# Nanobody design against an Aureispira DUF7793 protein

The starting design was a nanobody (VHH) that sat with all three CDR loops against a largely helical face of its target, a DUF7793 domain-containing protein from Aureispira.

Target sequence: MEYSTRSLKIIVRPDNIVEVSTRKDWDQPDTLETAKENAEAMQKIIRGKRMAVLSYVPDQYISKDVMAYYDSIESDEVANALIANSFGAKLIVNAFLRLTGRSLGSTEKGKGPMKVFSKKEEAVRWLLEILAETK

Starting design: QVQLQESGGGLVQAGGSLRLSCAASGRTSDIFVFGWFRQAPGKEREFVAAIDWDSGDTNYADSVKGRFTISRDNAKNTVYLQMNSLKPEDTAVYYCAAGGVSVREGQYDYWGQGTQVTVSS

The two are predicted to dock like this:
């Protein structure tokens, strides 16, 4: 199944992984308004289901306010795998970690674990392991 | 409220080496990335190298890969550009930049005043 917001392309896989990437036709940084729209779309998709998220980190600017917003909201996904291959994408991940105080690989602030990968296949394997651990 | 000061520029013969330094002072806690840019006379300013302040990960323009090395000393709030195998086309004013979470020129908040590097043949 495929869904969109203004800035995101969202693909729900049969194995309960939700893939998230920036839309090809969107070239602006998210604002708080588009970030709220993105969060609402994801919540609607994941609500009441056991799902994991695979996110492709963009290599364009993300403001401190948007990063703080995403960190502040509750979410139901069991794990987040982040794909970051470019210098810019890795910079965004590292800025997020510094600004929010989160650590990779651990459960913090009532959220599922978050891990960074360079290869999709490794990310998917890890997410499937997490999905299989309970039920 | 961050001040950047470059040093280490000068005149060098082709094939030679120089090491540039960029010292940061002021409110440096907002810095996520340092970059080096250069501008030759009559040309647009171009990206040279960047370093992620937290991880030490680096990025280089294709024209300098294998010849230039960006590095950092977190204790001194200082970034370096080691330039080896210099060519006449490397002649430019070199600028240190710092700030944002992007390598794009318009995303850097702070800029130094530049240091001249001249490579003679």
């Amino acid at each position: 199944m495929e869904y969109s917001t203004r800035s995101l392309k969202i693909i729900v896989r049969p194995d309960n992984i939700v893939e998230v990437s920036t839309r090809k036709d969107w070239d602006q940084p998210d604002t708080l308004e588009t970030a709220k729209e993105n969060a609402e779309a994801m919540q609607k998709i994941i609500r009441g289901k056991r799902m994991a998220v695979l996110s492709y980190v963009p290599d364009q600017y993300i403001s401190k306010d948007v990063m703080a917003y995403y960190d502040s909201i509750e979410s139901d996904e069991v794990a987040n795998a982040l794909i970051a291959n470019s210098f810019g994408a890795k910079l965004i991940v590292n800025a997020f970690l510094r600004l929010t105080g989160r650590s990779l690989g651990s459960t913090e602030k009532g959220k599922g674990p978050m891990k960074v990968f360079s290869k999709k296949e490794e990310a998917v394997r890890w997410l499937l392991e997490i999905l299989a651990e309970t039920k | 409220q961050v001040q950047l000061q470059e040093s280490g520029g000068g005149l060098v013969q082709a094939g030679g080496s120089l090491r540039l330094s960029c010292a940061a002072s002021g409110r440096t806690s907002d810095i996520f990335v340092f970059g080096w840019f250069r501008q030759a006379p009559g040309k647009e300013r171009e990206f040279v190298a960047a370093i992620d302040w937290d991880s030490g990960d680096t990025n280089y323009a294709d024209s300098v890969k294998g010849r230039f090395t960006i590095s950092r000393d977190n204790a001194k709030n200082t970034v370096y550009l080691q330039m080896n195998s210099l060519k006449p086309e490397d002649t430019a004013v070199y600028y240190c930049a710092a700030g944002g979470v992007s390598v794009r020129e318009g995303q850097y908040d702070y800029w130094g005043q530049g240091t001249q590097v001249t490579v003679s043949s």

All structures and binding outcomes here were computed, not measured. Numbering runs sequentially along each chain, without an antibody scheme.

The binder's V33, A50, D52, D57, N59 and V103 gathered around target F87, and D52 also hydrogen-bonded to target N94. Target R98 formed a salt bridge with binder D54 and hydrogen bonds with the backbone of binder S29 and I31. Each candidate added swaps to the baseline, the best design up to that point.

## 1. G100F, V103I, Q107E

In CDR3, G100 grazed target L91, V103 rested on target F87, and Q107 brushed target Y61. Carrying these swaps, the modelled complex appeared more stable than the starting one, and the candidate became the baseline.

F100 reached target S63, K64, M67, A95 and L99, I103 shifted to target D59, Q60 and G88, and E107 settled against target Y61. The new ring probably helped by covering nonpolar surface, though its share was not isolated.

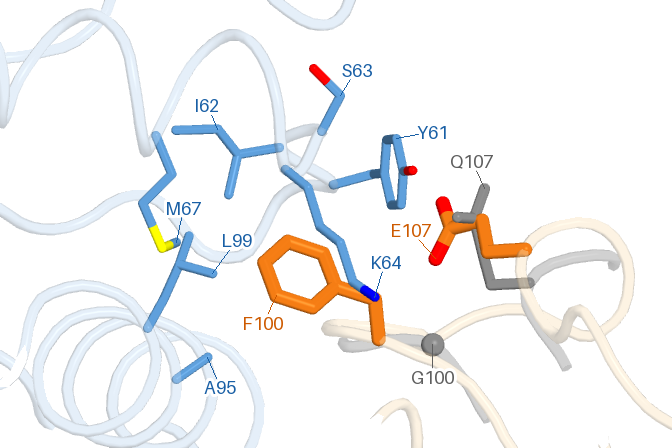
G100F and Q107E beside target Y61, K64, M67, A95 and L99, with old side chains gray, new ones orange and target residues blue. Only one of the repeated predictions is pictured each time, with dashes for its possible hydrogen bonds; the text counts only contacts that most of the models share.

## 2. T28I, S102A, R104K

Binder T28 and R104 had no lasting contact with the target, and S102 only skimmed target L91. Computational scoring placed the candidate above the baseline, so all three swaps were kept.

I28 and K104 stayed off the target, A102 lightly touched target Y61 and L91, and binder I103 lost target D59 and G88. These contacts did not explain the gain.

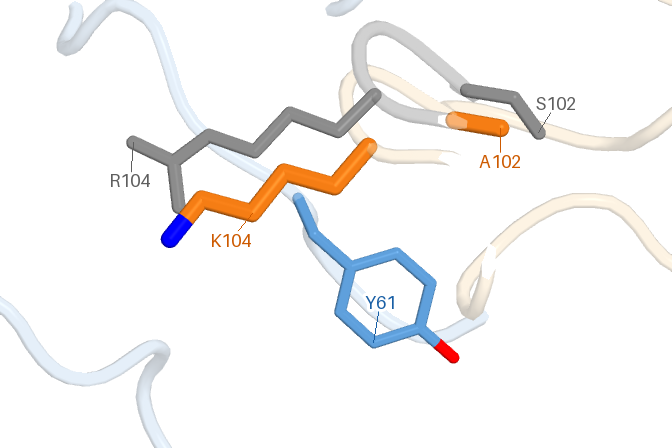
S102A and R104K, shown with target Y61.

## 3. F100G, V101I, A102S, I103V

Binder F100 lay across target I62, S63, K64, M67, A95 and L99, and V101 met target I62, L91 and I92. A102 was marginal, and I103 touched target Q60. The swaps greatly weakened predicted affinity and were dropped.

G100 only grazed target L91, and binder E107 left target Y61. Losing the ring likely outweighed new packing by I101 on target M67 and A95, S102 on target Y61, and V103 on target F87 and G88.

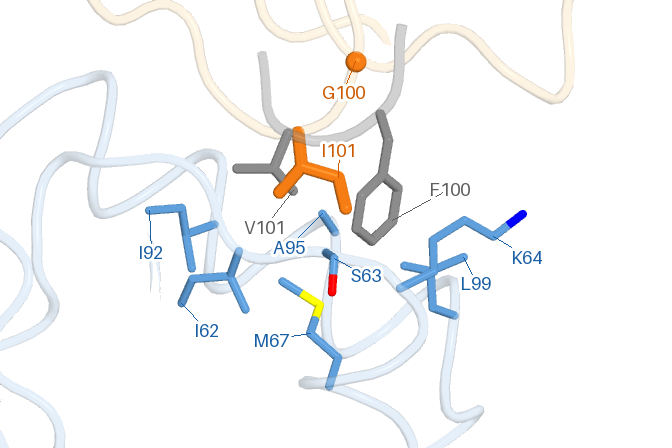
V101I and F100G with target I62, K64, M67, I92, A95 and L99.

## 4. V33S, W53R, N59D

Binder V33 leaned on target F87 and L91, W53 brushed target R98, and N59 met target F87. For these swaps, the model expected binding to fall, and the baseline stood.

S33 kept only target L91, R53 found no stable partner, and the binder's new D59 stayed on target F87. Both CDR1 backbone hydrogen bonds to target R98 disappeared. A small, polar serine may have covered the hydrophobic patch less well than valine.

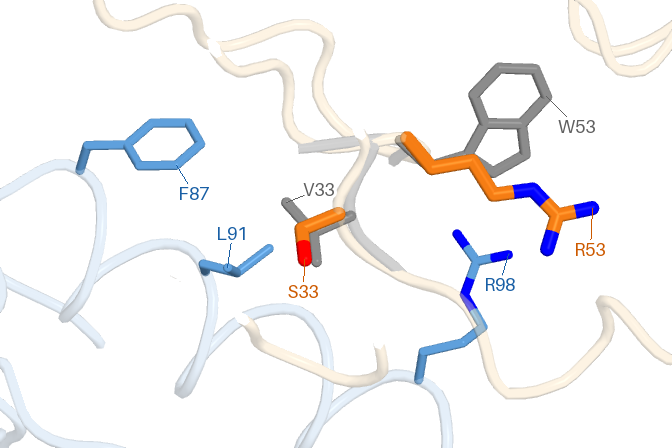
V33S and W53R near target F87, L91 and R98.

## 5. F32Y, I51V, T58D, V101Y

Binder F32 rested on target A95 and R98, I51 and T58 skimmed target F87, and V101 contacted target I62, L91 and I92. Given these swaps, the model expected diminished binding, so none was kept.

Y101 added target Y61, M67 and A95 and hydrogen-bonded to the backbone of target I62, while V51 and D58 remained peripheral. However, Y32 lost target A95, and CDR1 lost its backbone bonds to target R98 and a salt bridge from D30 to target K64. Those losses plausibly outweighed the gains.

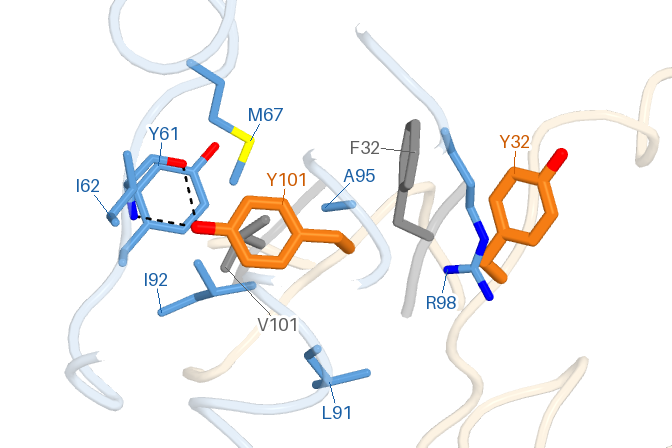
V101Y and F32Y with target Y61, I62, M67, A95 and R98.

## 6. I51M, D52L, E107W

Binder I51 grazed target F87, D52 lay against target F87 and L91 while bonding to target N94, and E107 met target Y61. With these swaps, the modelled complex appeared far less stable than the baseline, which was retained.

L52 contacted target F87, K90 and L91, but its side chain could not hydrogen-bond. M51 and W107 kept the same partners, while binder S29 lost its bond to target R98. The missing polar contacts were a likely cost.

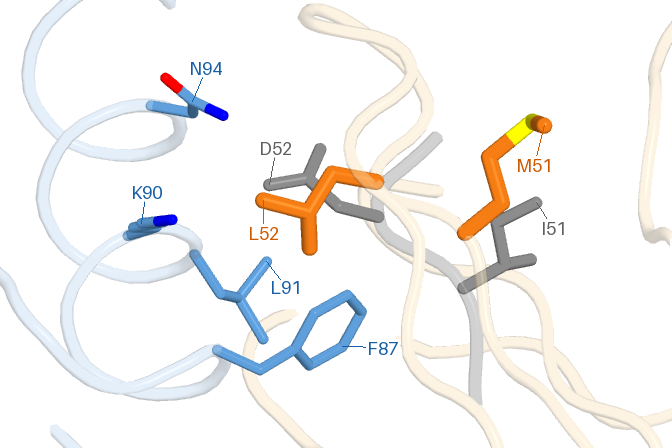
D52L and I51M beside target F87, K90, L91 and N94.

## 7. F32L, G99A, V101L, G106E

Binder F32 touched target A95 and R98, and V101 touched target I62, L91 and I92. Neither glycine had a steady partner. Scoring put predicted binding above the baseline, and this candidate replaced it.

L32 added target L91 and N94, L101 added target Y61 and A95, and binder I103 gained target D59, Y61 and G88. A99 and E106 stayed off the interface. The leucines seemed to fit the surface more closely, perhaps offsetting the lost salt bridge between binder D30 and target K64.

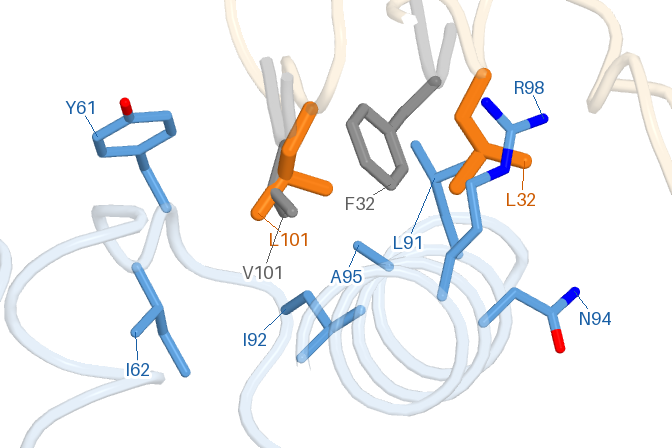
V101L and F32L against target Y61, L91, N94, A95 and R98.

## 8. I31E, A50R, S55T

The backbone of binder I31 bonded to target R98, A50 sat against target F87, and S55 brushed target N94. These swaps sharply weakened predicted affinity and were discarded.

The binder could not be placed reliably, leaving its new contacts unknown. One possibility was that arginine was too bulky for alanine's place beside target F87.

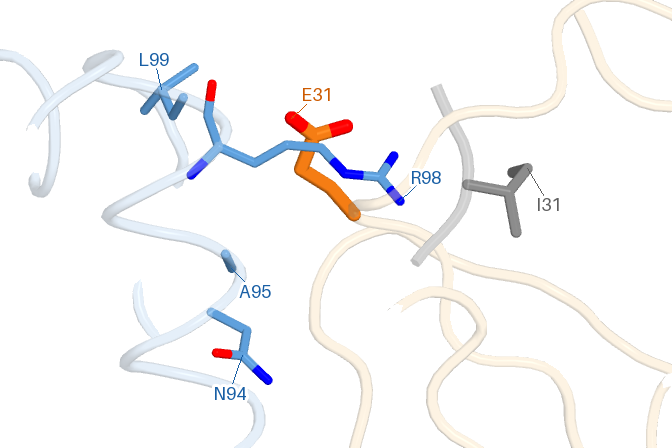
I31E, with the variant laid onto the earlier design's pose, near target N94, A95, R98 and L99.

## 9. T58V, F100Q, L101F

Binder T58 skimmed target F87, F100 covered target K64, A95, R98 and L99, and L101 lay among target Y61, I62, L91, I92 and A95. For this set, the model expected binding to fall steeply, leaving the baseline in place.

Q100 retained only a glancing contact with target K64. F101 added target M67, but binder I103 lost target Y61 and I92, and V58 remained marginal. Polar glutamine was probably a poor substitute for the ring.

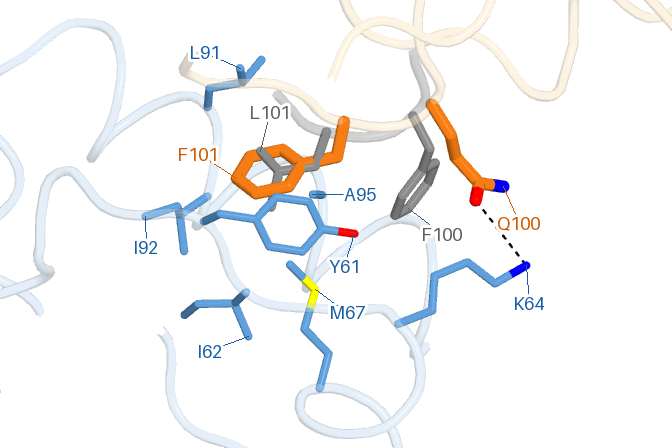
L101F and F100Q with target Y61, I62, K64, M67 and I92.

## 10. I31E, D52T, D57M

Binder I31 bonded through its backbone to target R98, D52 bonded to target N94, and both aspartates flanked target F87. Given these changes, the model expected greatly diminished binding, and they were dropped.

No dependable binding arrangement emerged. Disturbing the bond to target N94 may have mattered, but I31E was shared with candidate 8 and was also suspect.

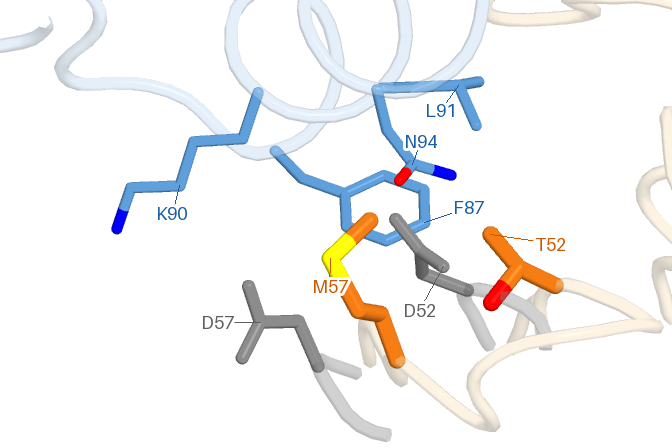
D52T and D57M with target F87, K90, L91 and N94.

## 11. L32I, F100Y, A102L

Binder L32 contacted target L91, N94, A95 and R98, F100 covered target K64, A95, R98 and L99, and A102 grazed target L91. Carrying these swaps, the computed complex looked much less stable, so the baseline remained.

I32 lost target L91 and N94, Y100 made no lasting contact, and L102 stayed marginal. Binder L101 moved from target Y61 and I62 to target K64 and L99, suggesting that CDR3 had rearranged unfavorably.

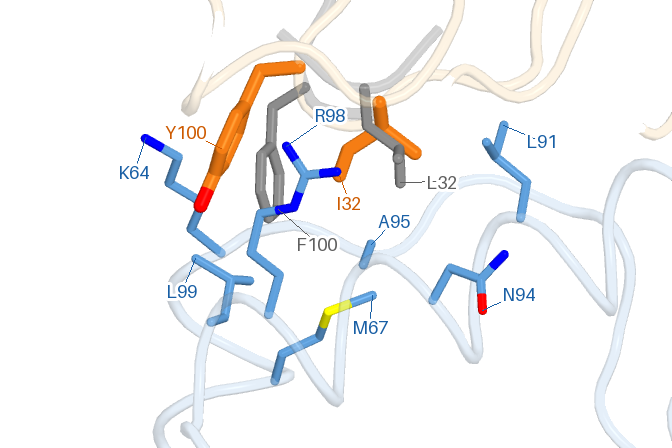
L32I and F100Y near target K64, L91, N94, A95, R98 and L99.

## 12. L32N, N59K, F100N

Binder L32 and F100 both pressed on the target helix around A95 and R98, while N59 met target F87. Computational scoring placed the candidate far below the baseline, and it was set aside.

Its position on the target was too uncertain to assign contacts. Trading two hydrophobic side chains for asparagines probably removed much of the packing along that helix.

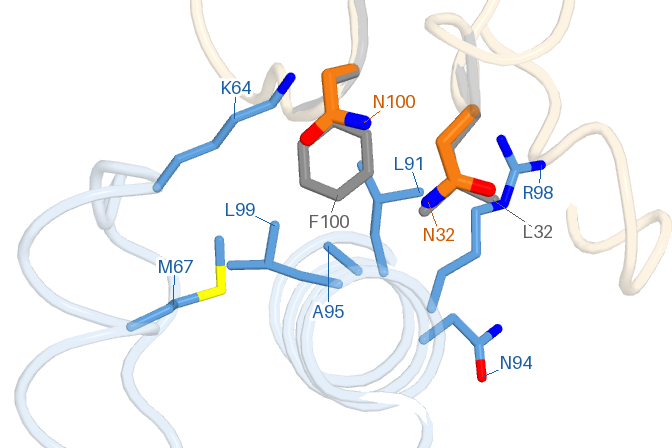
L32N and F100N, with the variant overlaid on the earlier design's pose, beside target K64, L91, A95, R98 and L99.

## 13. T58M, F100R, E107L

Binder T58 brushed target F87, F100 spanned target K64, A95, R98 and L99, and E107 rested on target Y61. The swaps severely weakened predicted affinity and were not carried forward.

The model found no convincing placement. An arginine at binder position 100 may have been repelled by the positive charges of target K64 and R98.

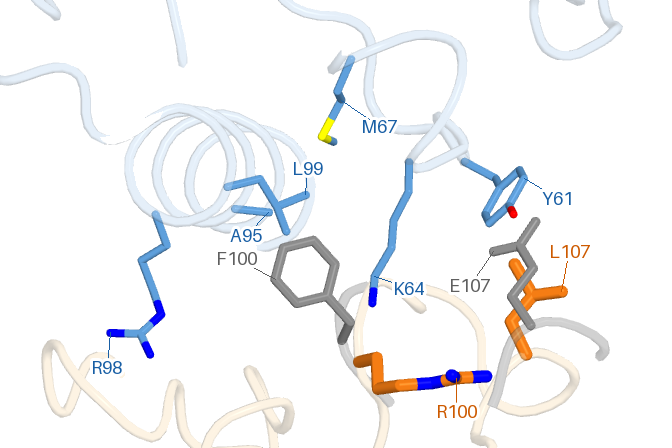
F100R and E107L with target Y61, K64, A95, R98 and L99.

## 14. D54F, F100G, I103V

Binder D54 formed a salt bridge with target R98, F100 lay between target K64 and L99, and I103 touched target D59, Q60, Y61, G88 and I92. For these swaps, the model expected binding to drop sharply, and the baseline stayed.

F54 lay against target R98 without the charge pairing, G100 had no stable contact, and V103 kept only target D59 and I92. Binder I31 and L32 also let go of target R98. Each swap removed an interaction, so all may have contributed.

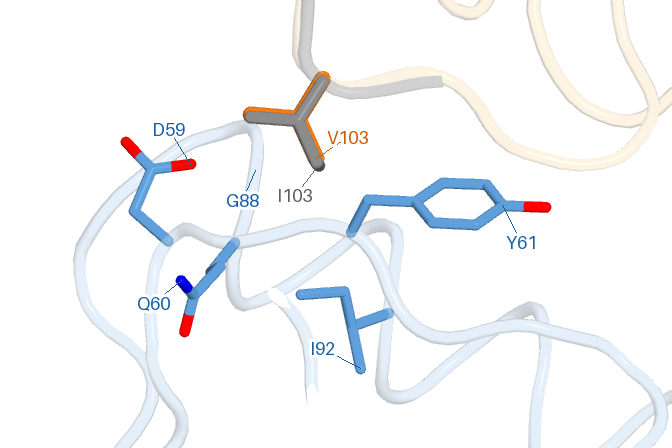
I103V beside target D59, Q60, Y61, G88 and I92.

## 15. F100L, L101F, E107D, D109E

Binder F100 covered target K64, A95, R98 and L99, and L101 met target Y61, I62, L91, I92 and A95. E107 touched target Y61, while D109 had no steady partner. Given these swaps, the model expected reduced binding, so none was adopted.

L100 held only target K64, and binder I103 lost target Y61 and I92. This apparently cost more than was gained from F101 reaching target Q60 and M67 and E109 forming a salt bridge with target K64. D107 remained on target Y61.

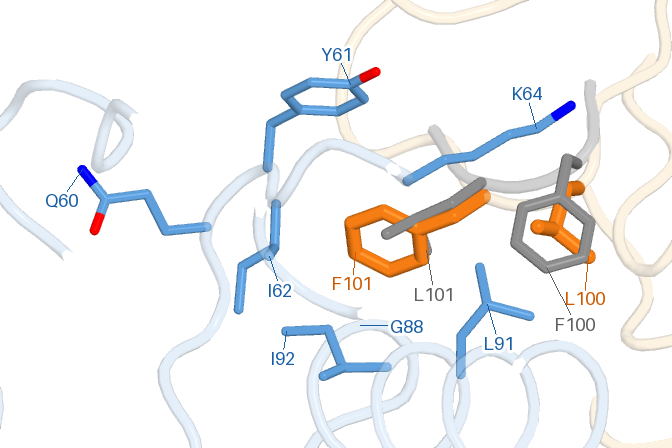
L101F and F100L with target Q60, Y61, I62, K64, L91 and I92.

## 16. D52E, F100H, L101E

Binder D52 touched target F87, L91 and N94, F100 spanned target K64, A95, R98 and L99, and L101 occupied the patch around target I62 and I92. With these swaps, the modelled complex appeared far less stable, and the baseline was kept.

E52 preserved the bond to target N94 but lost target L91. H100 lost target R98 and L99, and E101 lost target I62 and I92. Placing a charge on that hydrophobic patch was probably costly.

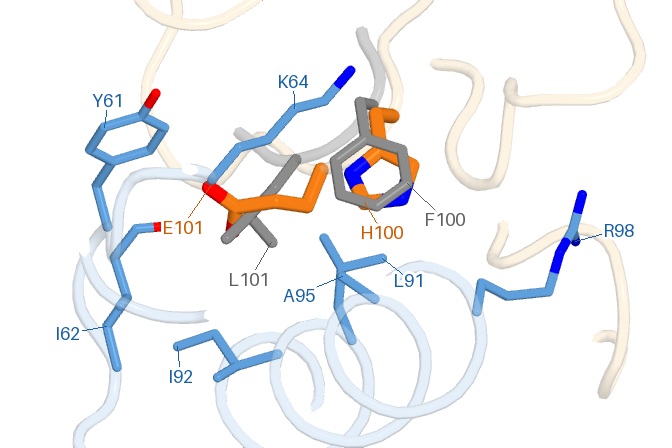
L101E and F100H near target I62, K64, I92, A95 and R98.

## 17. I51Y, S55R, F100Y

Binder I51 grazed target F87, S55 skimmed target N94, and F100 covered target K64, A95, R98 and L99. Scoring put predicted binding about level with the baseline, which was not replaced.

Y100 packed against target K64, A95 and R98 and hydrogen-bonded to the backbone of target A95 and L99. R55 leaned on target N94, and Y51 stayed peripheral. Tyrosine evidently could fit, suggesting that its disengagement in candidate 11 depended on the accompanying swaps.

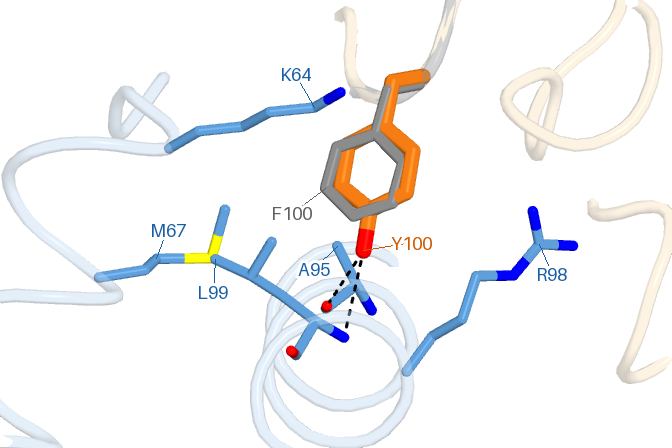
F100Y with target K64, M67, A95, R98 and L99.

## 18. D54F, D57S, A102S, I103V

Binder D54 paired with target R98, D57 met target F87, A102 brushed target L91, and I103 contacted target D59, Q60, Y61, G88 and I92. The swaps greatly weakened predicted affinity and were dropped.

No trustworthy pose was obtained. As in candidate 14, removing the salt bridge and shortening binder residue 103 were plausible causes that could not be separated.

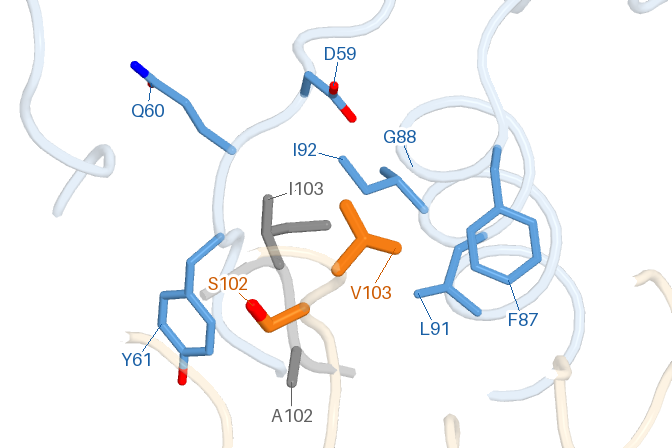
I103V and A102S with target D59, Q60, Y61, G88, L91 and I92.

## The final design and what the predictions favored

Candidate 7 was the best overall, with a confidently modelled interface and far better predicted binding than the start. It carried T28I, F32L, G99A, G100F, V101L, S102A, V103I, R104K, G106E and Q107E.

Final design: QVQLQESGGGLVQAGGSLRLSCAASGRISDILVFGWFRQAPGKEREFVAAIDWDSGDTNYADSVKGRFTISRDNAKNTVYLQMNSLKPEDTAVYYCAAAFLAIKEEEYDYWGQGTQVTVSS

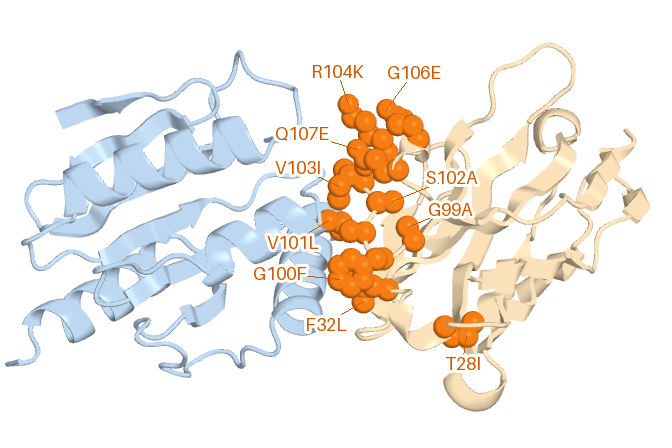
The whole final complex, with the target pale blue, the binder pale orange and side chains that differ from the start as orange spheres.

Because swaps always came in groups, preferences at single positions remained inferences. The predictions favored a hydrophobic core built around a large aromatic ring at binder position 100, either phenylalanine or, in one setting, tyrosine, against target K64, A95, R98 and L99. Alongside it they favored leucine at 101 on the patch around target I62 and I92, isoleucine at 103 against the target's D59–Y61 loop, and leucine at 32 along the helix bearing target A95.

Around that core, they favored keeping compact, nonpolar binder V33 and A50, together with D57 and N59, against target F87. They also favored the polar anchors: binder D52 bonded to target N94, and binder D54 and the CDR1 backbone holding target R98. The changes to avoid, on these predictions, were small, non-aromatic or strongly polar residues at binder position 100, a charge at 101, and combinations that crowded target F87 or disturbed those anchors.